The target is a bacterial antibiotic biosynthesis monooxygenase.

Target sequence: MVTIGMNYHVLEGKEDAFEGACKKVLEVMGGADGHDDSQIFRRIDGGEGAQYLIVSRWNDEGAFDEFVASDTFRKVTNWGSENILAGRPQHTTYHTQ

Starting antibody Fv, numbered sequentially along each chain: VH: QVQLVESGGGLVKPGGSLRLSCAASGFTFSNSWTSWVRQAPGKGLEWVGRIIIVPSSYTTDYAAPVKGRFTFSRDDSKNTLYLQMSSLKTEDTALYYCTTEPIHFFDFSPPEEYWGQGTLVTVSS VL: DIQMTQSPSSLSASVGDRVTITCRASQSIDDDLNWYQQKPGKAPKFLIYAASNLAGGVPSRFRGSGSGTDFTLTISSLQPEDFATYYCQQYDDAPWTFGQGTKVEIK

This is the structural model for those sequences.
Amino acid sequence: MVTIGMNYHVLEGKEDAFEGACKKVLEVMGGADGHDDSQIFRRIDGGEGAQYLIVSRWNDEGAFDEFVASDTFRKVTNWGSENILAGRPQHTTYHTQ
Amino acid sequence: QVQLVESGGGLVKPGGSLRLSCAASGFTFSNSWTSWVRQAPGKGLEWVGRIIIVPSSYTTDYAAPVKGRFTFSRDDSKNTLYLQMSSLKTEDTALYYCTTEPIHFFDFSPPEEYWGQGTLVTVSS
Amino acid sequence: DIQMTQSPSSLSASVGDRVTITCRASQSIDDDLNWYQQKPGKAPKFLIYAASNLAGGVPSRFRGSGSGTDFTLTISSLQPEDFATYYCQQYDDAPWTFGQGTKVEIK
């Protein structure tokens, strides 16, 4: 089991657009082979703009990589027709325990 | 600034082989979707196949006319993708482009797609 | 394989004209369609993605529309630099396929 954490800085006024895009991506991930669960969290004390964490759990890193390489994933990456983020997000992969 | 440069085209007889290269600068092929697209003289665009590179592996798909004859490979140390062509036919005569799109995982950016200028393959007796 | 059929195969137009090019898919591809512009001796230029979104740097006179099987590229007021061949391309399912092209020529 691997866990992927993704941190986002969302531009002020773009929170609803970001949350809408995330719902679609989470729905698509929910149908993917080897996906366990994913959740989105909003940071309580984040300073300027809104900060979010997406936590995504997969059976193994190969399952996640296969999803990222899929036509299904590529089709949802076009949701960013506007500037929503203050910068490029970073993701980190964690092992359970 | 991203640039893609194809090379390795030339004149070859039917049944022969060539290896095309796609070298990148300002871009790395890790975490990317790369296709080869060909265009016969005076004709339209035809997708040849793709290579999709992710951290743990890569995936290839080929168009039916080239499957079994064309093979993709990569050399990360040279930041270069290859198209190995064998059993070439006169209908493989075309200008071959590589085109690439970086994988922007969850960054919600508009897609970026880069094209090279192409390398000419002529298959003739 | 998904077949893409463009219409017309060529057209003649004057600067300032409205130009419409259609693309039909042999099965539903939702909005998974690109448009490309290609000038002689040049690589194709990425014009429109997801049927209706302009790629970076593309002038607002270009408009894409449609979903499912029927798609349209419209140039609202043709400029001298718009004389080119236009291709649609589906990316719903591999193998990715192009339409045969529409050549837009000066009248």
């Amino acid at each position: 089991m691997v866990t992927i954490g993704m941190n986002y800085h969302v531009l002020e006024g773009k929170e609803d657009a970001f949350e809408g895009a995330c719902k679609k991506v989470l729905e698509v991930m929910g149908g993917a082979d080897g996906h366990d669960d994913s959740q989105i969290f909003r940071r309580i004390d984040g300073g300027e703009g809104a900060q979010y964490l997406i936590v995504s759990r997969w059976n193994d890193e190969g399952a996640f990589d296969e999803f990222v390489a899929s036509d299904t994933f590529r089709k949802v990456t076009n949701w960013g027709s506007e500037n929503i983020l203050a910068g490029r997000p970073q993701h980190t992969t964690y092992h359970t325990q | 600034q991203v640039q893609l440069v194809e090379s390795g085209g030339g004149l070859v007889k039917p049944g022969g082989s060539l290896r095309l290269s796609c070298a990148a600068s300002g871009f790395t092929f890790s975490n990317s979707w790369t296709s080869w697209v060909r265009q016969a003289p005076g004709k339209g665009l035809e997708w040849v196949g793709r290579i999709i590179i992710v951290p743990s592996s890569y995936t290839t798909d080929y168009a039916a006319p080239v499957k079994g004859r064309f093979t993709f490979s990569r050399d990360d140390s040279k930041n270069t993708l290859y198209l190995q062509m064998s059993s070439l036919k006169t209908e493989d005569t075309a200008l071959y482009y590589c085109t690439t799109e970086p994988i922007h995982f969850f960054d919600f950016s508009p897609p970026e797609e880069y094209w090279g200028q192409g390398t000419l393959v002529t298959v003739s007796s | 394989d998904i077949q893409m059929t463009q219409s017309p195969s060529s057209l003649s137009a004057s600067v300032g004209d409205r130009v419409t090019i259609t693309c039909r898919a042999s099965q539903s591809i939702d909005d998974d369609l690109n448009w490309y512009q290609q000038k002689p001796g040049k690589a194709p230029k990425f014009l429109i993605y997801a049927a209706s979104n302009l790629a970076g740097g593309v002038p607002s006179r270009f408009r894409g529309s449609g979903s499912g099987t029927d798609f349209t590229l419209t140039i609202s007021s043709l400029q001298p630099e718009d004389f080119a061949t236009y291709y649609c391309q589906q990316y719903d399912d591999a193998p990715w396929t192009f339409g045969q092209g529409t050549k837009v020529e000066i009248k």

All structures and effects on binding described here are computed predictions, not measurements.

The first variant combines VH F106H and D107P in CDR-H3. VH Phe106 lies against target Met6, Tyr8, Val25, Met29 and Phe73, with a backbone hydrogen bond to Tyr8, while VH Asp107 touches target Pro89. In our computational screen, the pair is predicted to weaken binding. The histidine turns toward target Gln90 and His91, and the proline takes over the Tyr8 bond and some of the packing. The loop probably fills this greasy pocket less well, and the starting design remains the template.

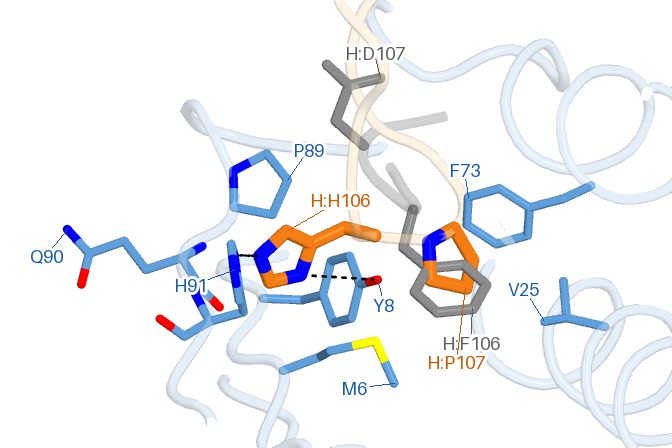
VH F106H and D107P near target Met6, Tyr8, Phe73 and His91, with old side chains gray, new ones orange and target residues blue. Here and below, any dashes link polar atoms that lie close in one sampled model; the description keeps to bonds found in a majority of the models.

VH F106H is next paired with VH E101K, which replaces a glutamate salt-bridged to target Arg74. The predicted effect on binding is unfavorable. No reliable bound structure emerges, though a lysine facing Arg74 and a polar ring in the pocket are both plausible liabilities.

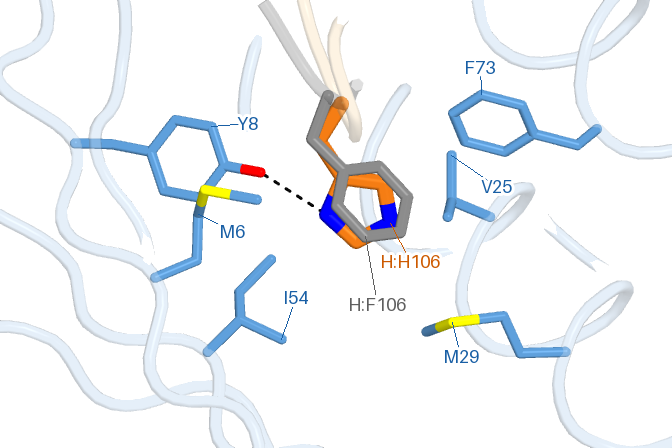
VH F106H with target Met6, Tyr8, Val25, Met29 and Phe73.

VH F106L changes the same pocket residue, alongside VL D92E, where the aspartate holds target Lys75 by a salt bridge and a backbone hydrogen bond. This variant is modelled as about as effective a binder as the template, which stays. The leucine touches only target Val25 and Ile54, and the glutamate keeps just the salt bridge. An aromatic ring at VH 106 appears dispensable.

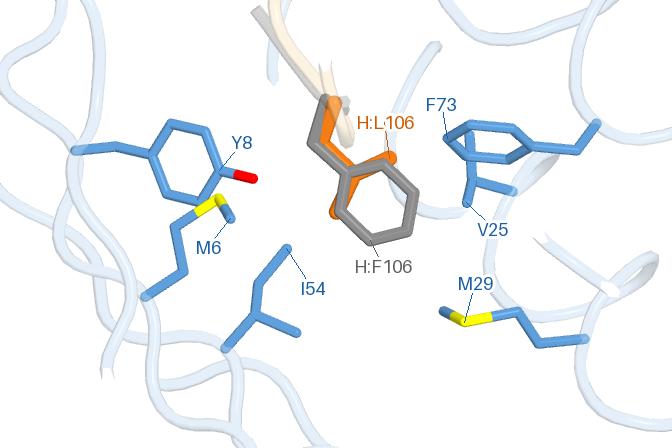
VH F106L with target Val25, Met29, Ile54 and Phe73.

VH F105L replaces a ring resting on target Met6, Phe64, Val68 and Phe73, and VL Y91H replaces one lying against target Arg74. Predicted binding is essentially preserved, and neither is carried forward. The leucine keeps most of the packing and adds a backbone bond to target Tyr8, while the histidine hydrogen-bonds to Arg74. These gains may offset lost contacts with target Met6 and Asn78.

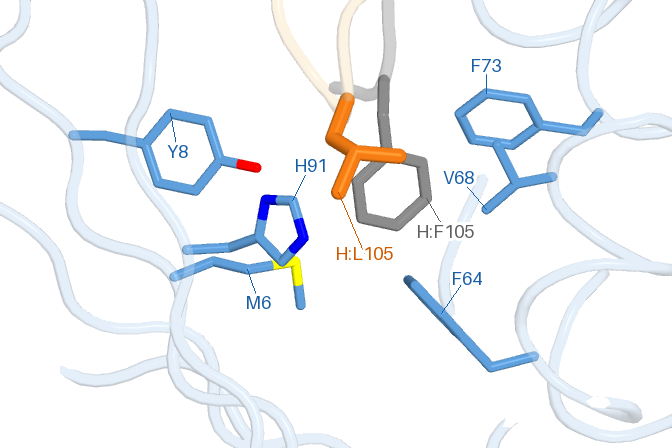
VH F105L with target Tyr8, Phe64, Val68 and Phe73.

VH F105S and F106L together replace both phenylalanines, which share target Met6 and Phe73. The screen predicts stronger binding, and this variant becomes the template. The serine only grazes the target, but the leucine now reaches target Met6, Met29, Phe64 and Phe73 and keeps the backbone bond to Tyr8. A small neighbor may let the leucine settle into the pocket, although neither substitution is tested alone.

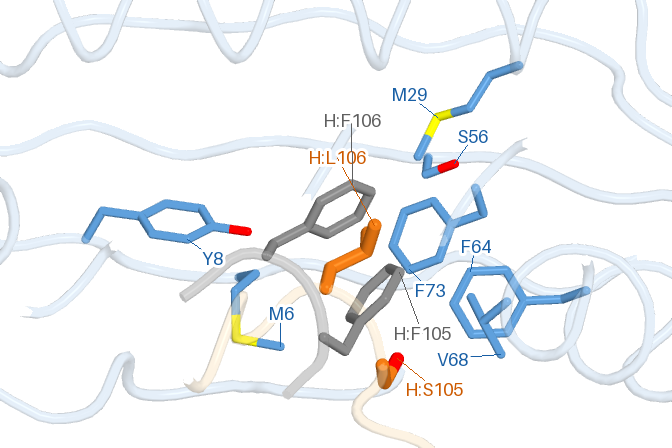
VH F105S and F106L with target Met6, Met29, Phe64, Val68 and Phe73.

VH L106F returns a ring to that pocket, accompanied by VH I52A, at a residue just brushing target Ala69, and VL A50L, at one against target Asn78. The computed effect is strongly unfavorable, with no dependable bound structure. Crowding by either larger side chain is possible, but the cause cannot be assigned.

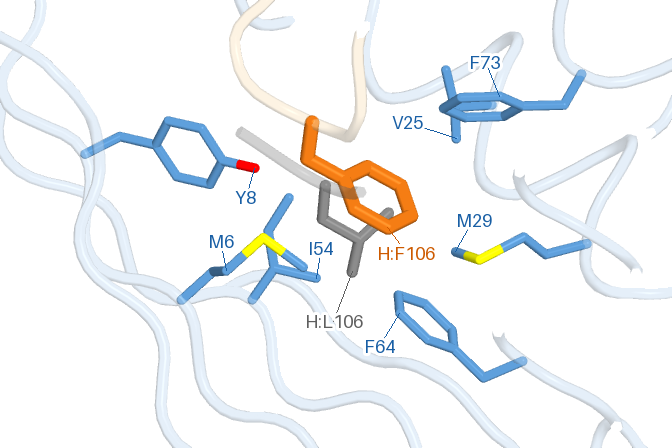
VH L106F with target Met6, Tyr8, Met29, Phe64 and Phe73.

VH L106P alters the pocket leucine, and VL Y91F removes the hydroxyl from a tyrosine now hydrogen-bonded to target Asn78. This variant is predicted to be a much weaker binder, and its placement is uncertain. Proline constrains the backbone and has no amide hydrogen, so the bonds to target Tyr8 and Asn78 may both be at risk.

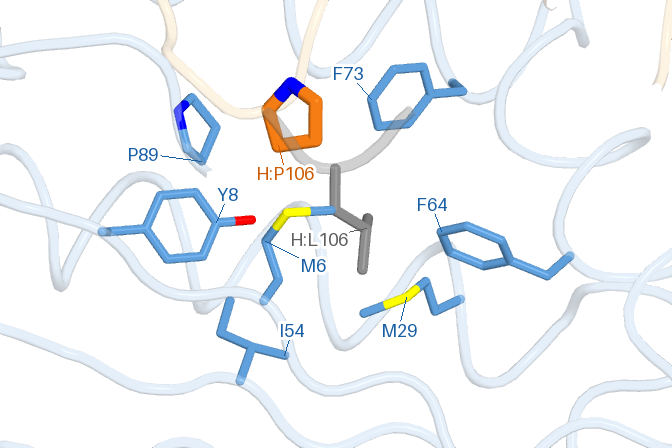
VH L106P with target Met6, Tyr8, Met29, Phe64 and Phe73.

Another variant joins VH P102K, VH H104R and VL D92Y. The proline has no stable target contact, the histidine skims target Phe73, and the aspartate makes a backbone bond to target Lys75. Predicted binding is improved, and all three enter the template. The arginine hydrogen-bonds to target Asn78 despite lying near the like charge of Arg74. The tyrosine keeps the backbone bond, and the lysine finds no steady partner. The arginine's reach is a plausible explanation, but its contribution is not isolated.

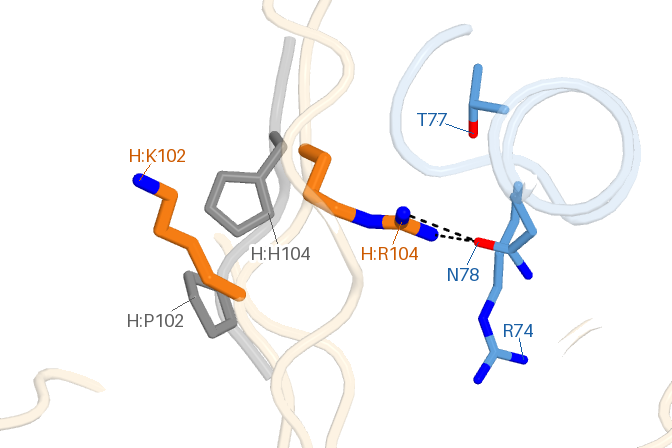
VH H104R and P102K with target Arg74, Thr77 and Asn78.

VH V54I enlarges a CDR-H2 residue touching target Asp65, while VL P95I changes one with no consistent target contact. The screen predicts strengthened binding, so the template takes both. VH Ile54 covers target Glu66 as well as Asp65, and VL Ile95 still has no steady contact. VH Arg104 now also packs against target Phe73 and Arg74 and bonds to the Arg74 backbone. The gain may reflect wider coverage, a subtle reseating of the loops, or both.

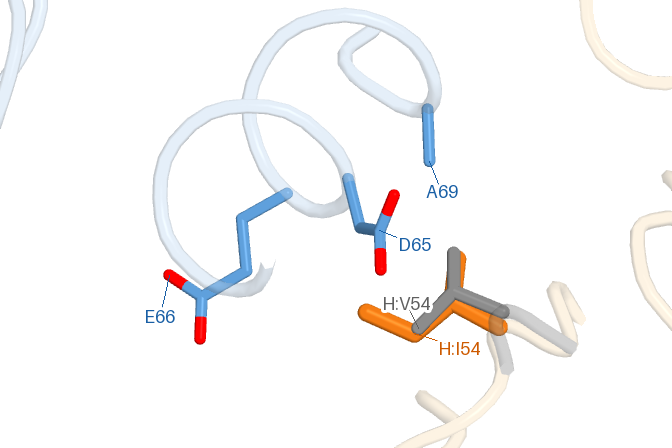
VH V54I with target Asp65, Glu66 and Ala69.

VL Y49Q replaces a framework tyrosine that lies on target Asn78 and Gly80 and hydrogen-bonds to Glu82. With it comes VL W96E, at a tryptophan against target Arg74. The modelled effect is strongly unfavorable. The glutamate forms a salt bridge with Arg74 and the glutamine bonds to the Gly80 backbone, but the Glu82 bond is lost and VH Arg104 loosens its hold. The new polar contacts apparently cannot replace the broad aromatic surfaces.

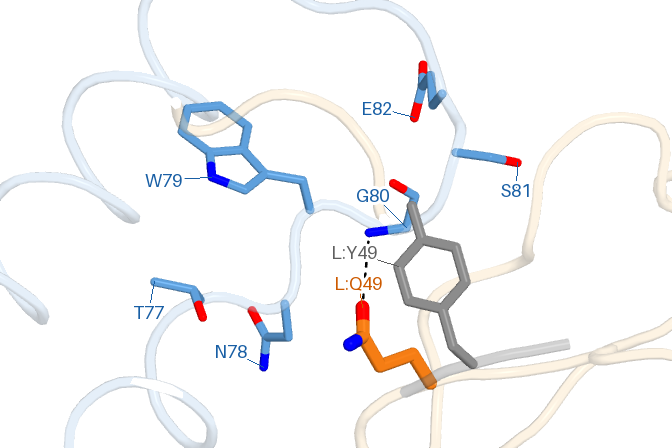
VL Y49Q with target Asn78, Gly80 and Glu82.

VH R50H and VL D32E change the salt-bridge partners of target Asp71 and Lys75, respectively. This variant is expected to bind far more weakly than the template. The glutamate retains both bridge and packing at Lys75, whereas the shorter, mostly neutral histidine loses Asp71. VH Ile54 and Pro55 also leave target Asp65, making the missing arginine the likelier cause.

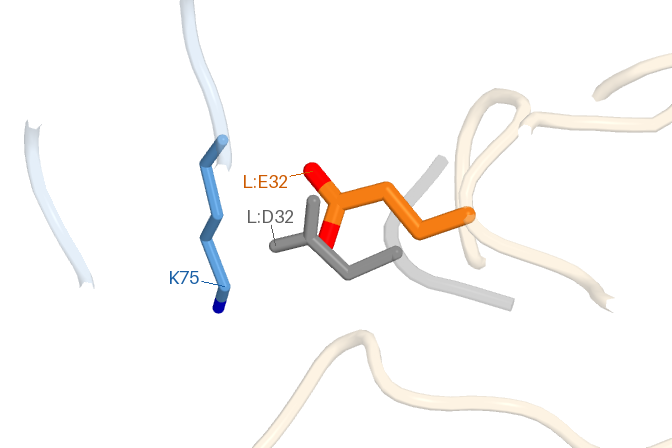
VL D32E with target Lys75.

VH L106I reshapes the residue against target Met29, Phe64 and Phe73, and VL W96R replaces the ring on target Arg74. Predicted binding is severely impaired. The isoleucine stays in the pocket, trading Met29 for Met6. The new arginine bridges to target Asp71 but sits close to Arg74, and VH Arg104 loses its packing and backbone bond there. Too much positive charge and the loss of the ring probably contribute.

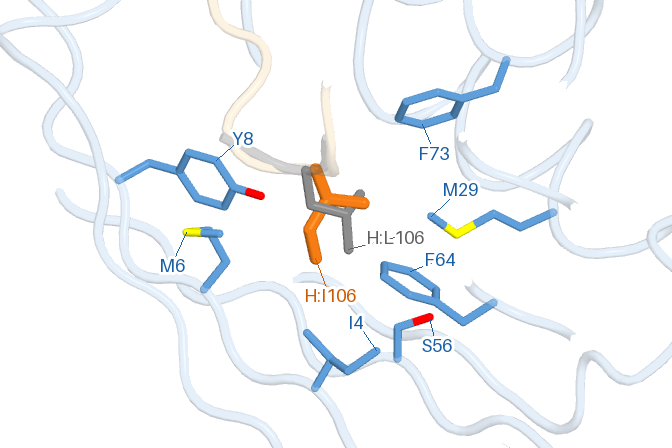
VH L106I with target Met6, Met29, Phe64 and Phe73.

VH I54G, VH I103V and VL A94G all shorten side chains. The first touches target Asp65 and Glu66, the second Val68 and Ala69, and the third only grazes Asp71. The screen predicts weaker binding. VH Gly54 makes little contact, VH Val103 loses Val68, and VL Trp96 comes off target Arg74. New bonds from VH Ser56 to target Glu66 seem insufficient to offset the thinner packing along this helix.

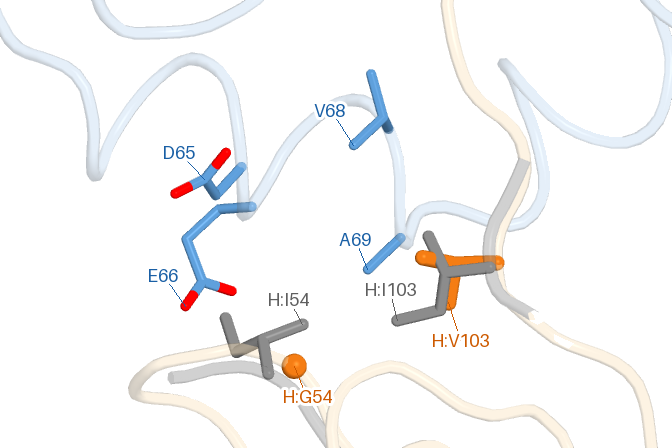
VH I103V and I54G with target Asp65, Glu66, Val68 and Ala69.

VH R104G, S105F and L106F change three consecutive residues: the arginine engaging target Phe73, Arg74 and Asn78, the serine skimming Phe73, and the pocket leucine. The predicted effect is strongly unfavorable. Both rings find hydrophobic partners, but the glycine makes almost no contact. The backbone bonds from VH 106 to target Tyr8 and from VH Phe108 to target Ser81 also disappear, suggesting that the loop sits less well despite the added bulk.

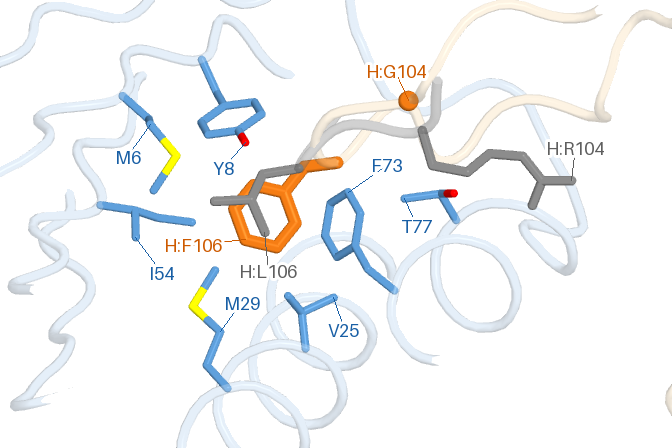
VH L106F and R104G with target Met6, Tyr8, Met29, Phe73 and Thr77, the old binder overlaid on the new pose.

VH L106I is then combined with VH D107N, which neutralizes the aspartate against target Pro89. This variant is modelled as a weaker binder. The isoleucine reaches target Ile4 and Met6 but loses Met29, and the asparagine moves to Met6. As in the earlier L106I variant, VH Arg104 loses its packing on target Phe73 and Arg74, so branching near the backbone may shift the loop.

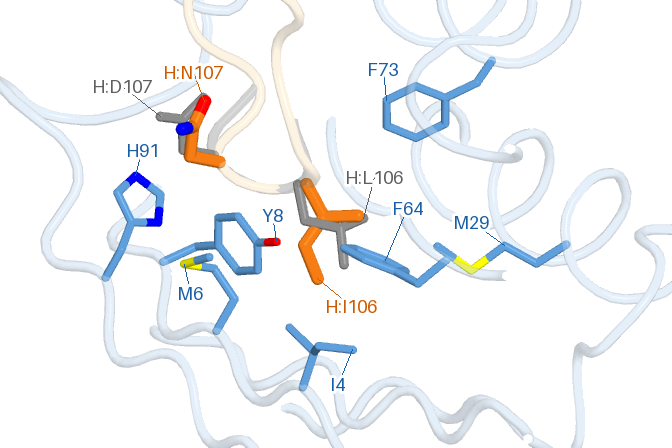
VH L106I and D107N with target Ile4, Met6, Met29, Phe64 and Phe73.

VH R104G and L106F replace the helix-binding arginine and the pocket leucine, this time leaving VH Ser105 in place. Computed binding is greatly impaired. The phenylalanine packs widely and keeps the bond to target Tyr8, but the glycine merely brushes target Val68 and Phe73, and VL contacts with target Lys75 and Asn78 thin out. The earlier decline therefore does not require S105F. Loss of the arginine is a likely cause, though L106F cannot be excluded.

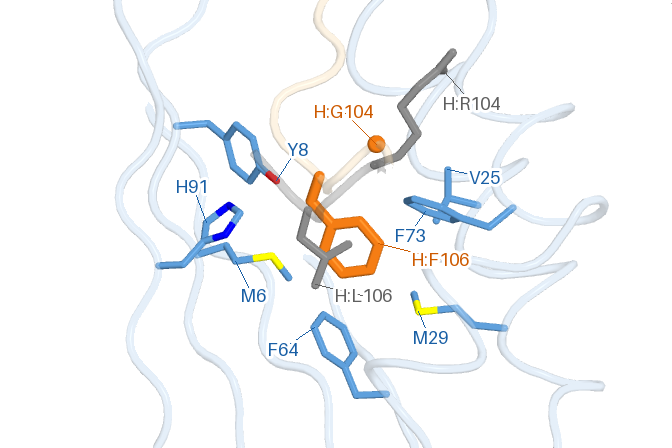
VH L106F and R104G with target Met6, Tyr8, Val25, Met29, Phe64 and Phe73.

VH R104V and L106Q change the same two residues, which contact target Arg74 and Asn78 and the hydrophobic pocket, respectively. The screen predicts much weaker binding and yields no trustworthy bound structure. Valine cannot supply the arginine's side-chain hydrogen bonds, and glutamine would probably be costly to bury among nonpolar residues.

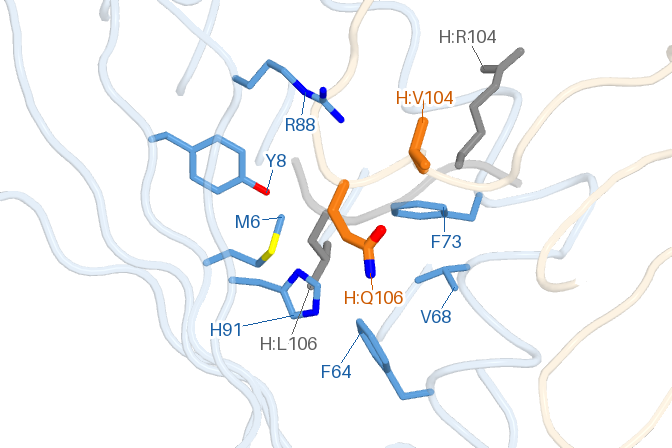
VH L106Q and R104V with target Met6, Tyr8, Phe64, Val68 and Phe73.

The best design overall carries VH V54I, P102K, H104R, F105S and F106L with VL D92Y and P95I. It is predicted to bind far better than the starting antibody, and its interface is modelled with confidence.

Final sequence: VH: QVQLVESGGGLVKPGGSLRLSCAASGFTFSNSWTSWVRQAPGKGLEWVGRIIIIPSSYTTDYAAPVKGRFTFSRDDSKNTLYLQMSSLKTEDTALYYCTTEKIRSLDFSPPEEYWGQGTLVTVSS VL: DIQMTQSPSSLSASVGDRVTITCRASQSIDDDLNWYQQKPGKAPKFLIYAASNLAGGVPSRFRGSGSGTDFTLTISSLQPEDFATYYCQQYYDAIWTFGQGTKVEIK

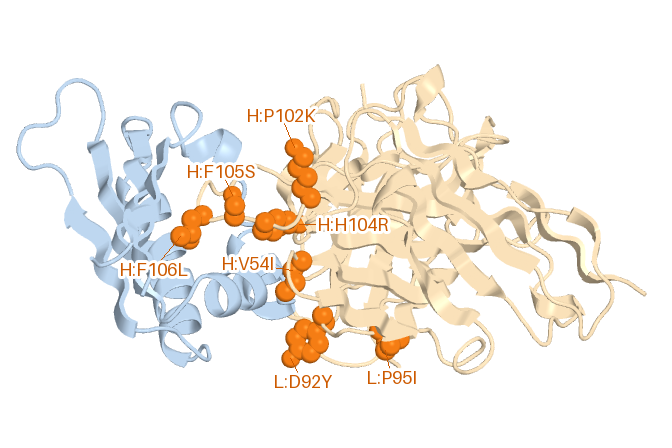
The final complex, with the target pale blue, the binder pale orange and side chains that differ from the start as orange spheres.

The predictions favor a CDR-H3 that fills the target's hydrophobic pocket while holding the adjacent helix. Leucine at VH 106, beside a small serine at VH 105, suits target Met29, Phe64 and Phe73 and keeps the backbone bond to Tyr8. VH Phe108, never varied, packs against target Tyr8, Val25 and Trp79. Along the helix, the favored design has arginine at VH 104 reaching target Arg74 and Asn78, and isoleucines at VH 54 and 103 covering target Asp65, Glu66, Val68 and Ala69.

Around these, the models favor three salt bridges: VH Arg50 to target Asp71, VH Glu101 to target Arg74, and VL Asp32 to target Lys75. They also favor aromatic side chains, with VH Trp33 and VL Trp96 at target Arg74 and VL Tyr49 and Tyr91 at target Asn78.

Since every variant combines substitutions, the cautions for individual positions are inferences. The predictions disfavor polar residues, proline or isoleucine at VH 106, short side chains at VH 104, and trimming the residues that cover the helix. They also argue against disturbing the VH salt bridges or exchanging VL Trp96 for a charged residue, even one that forms a new salt bridge.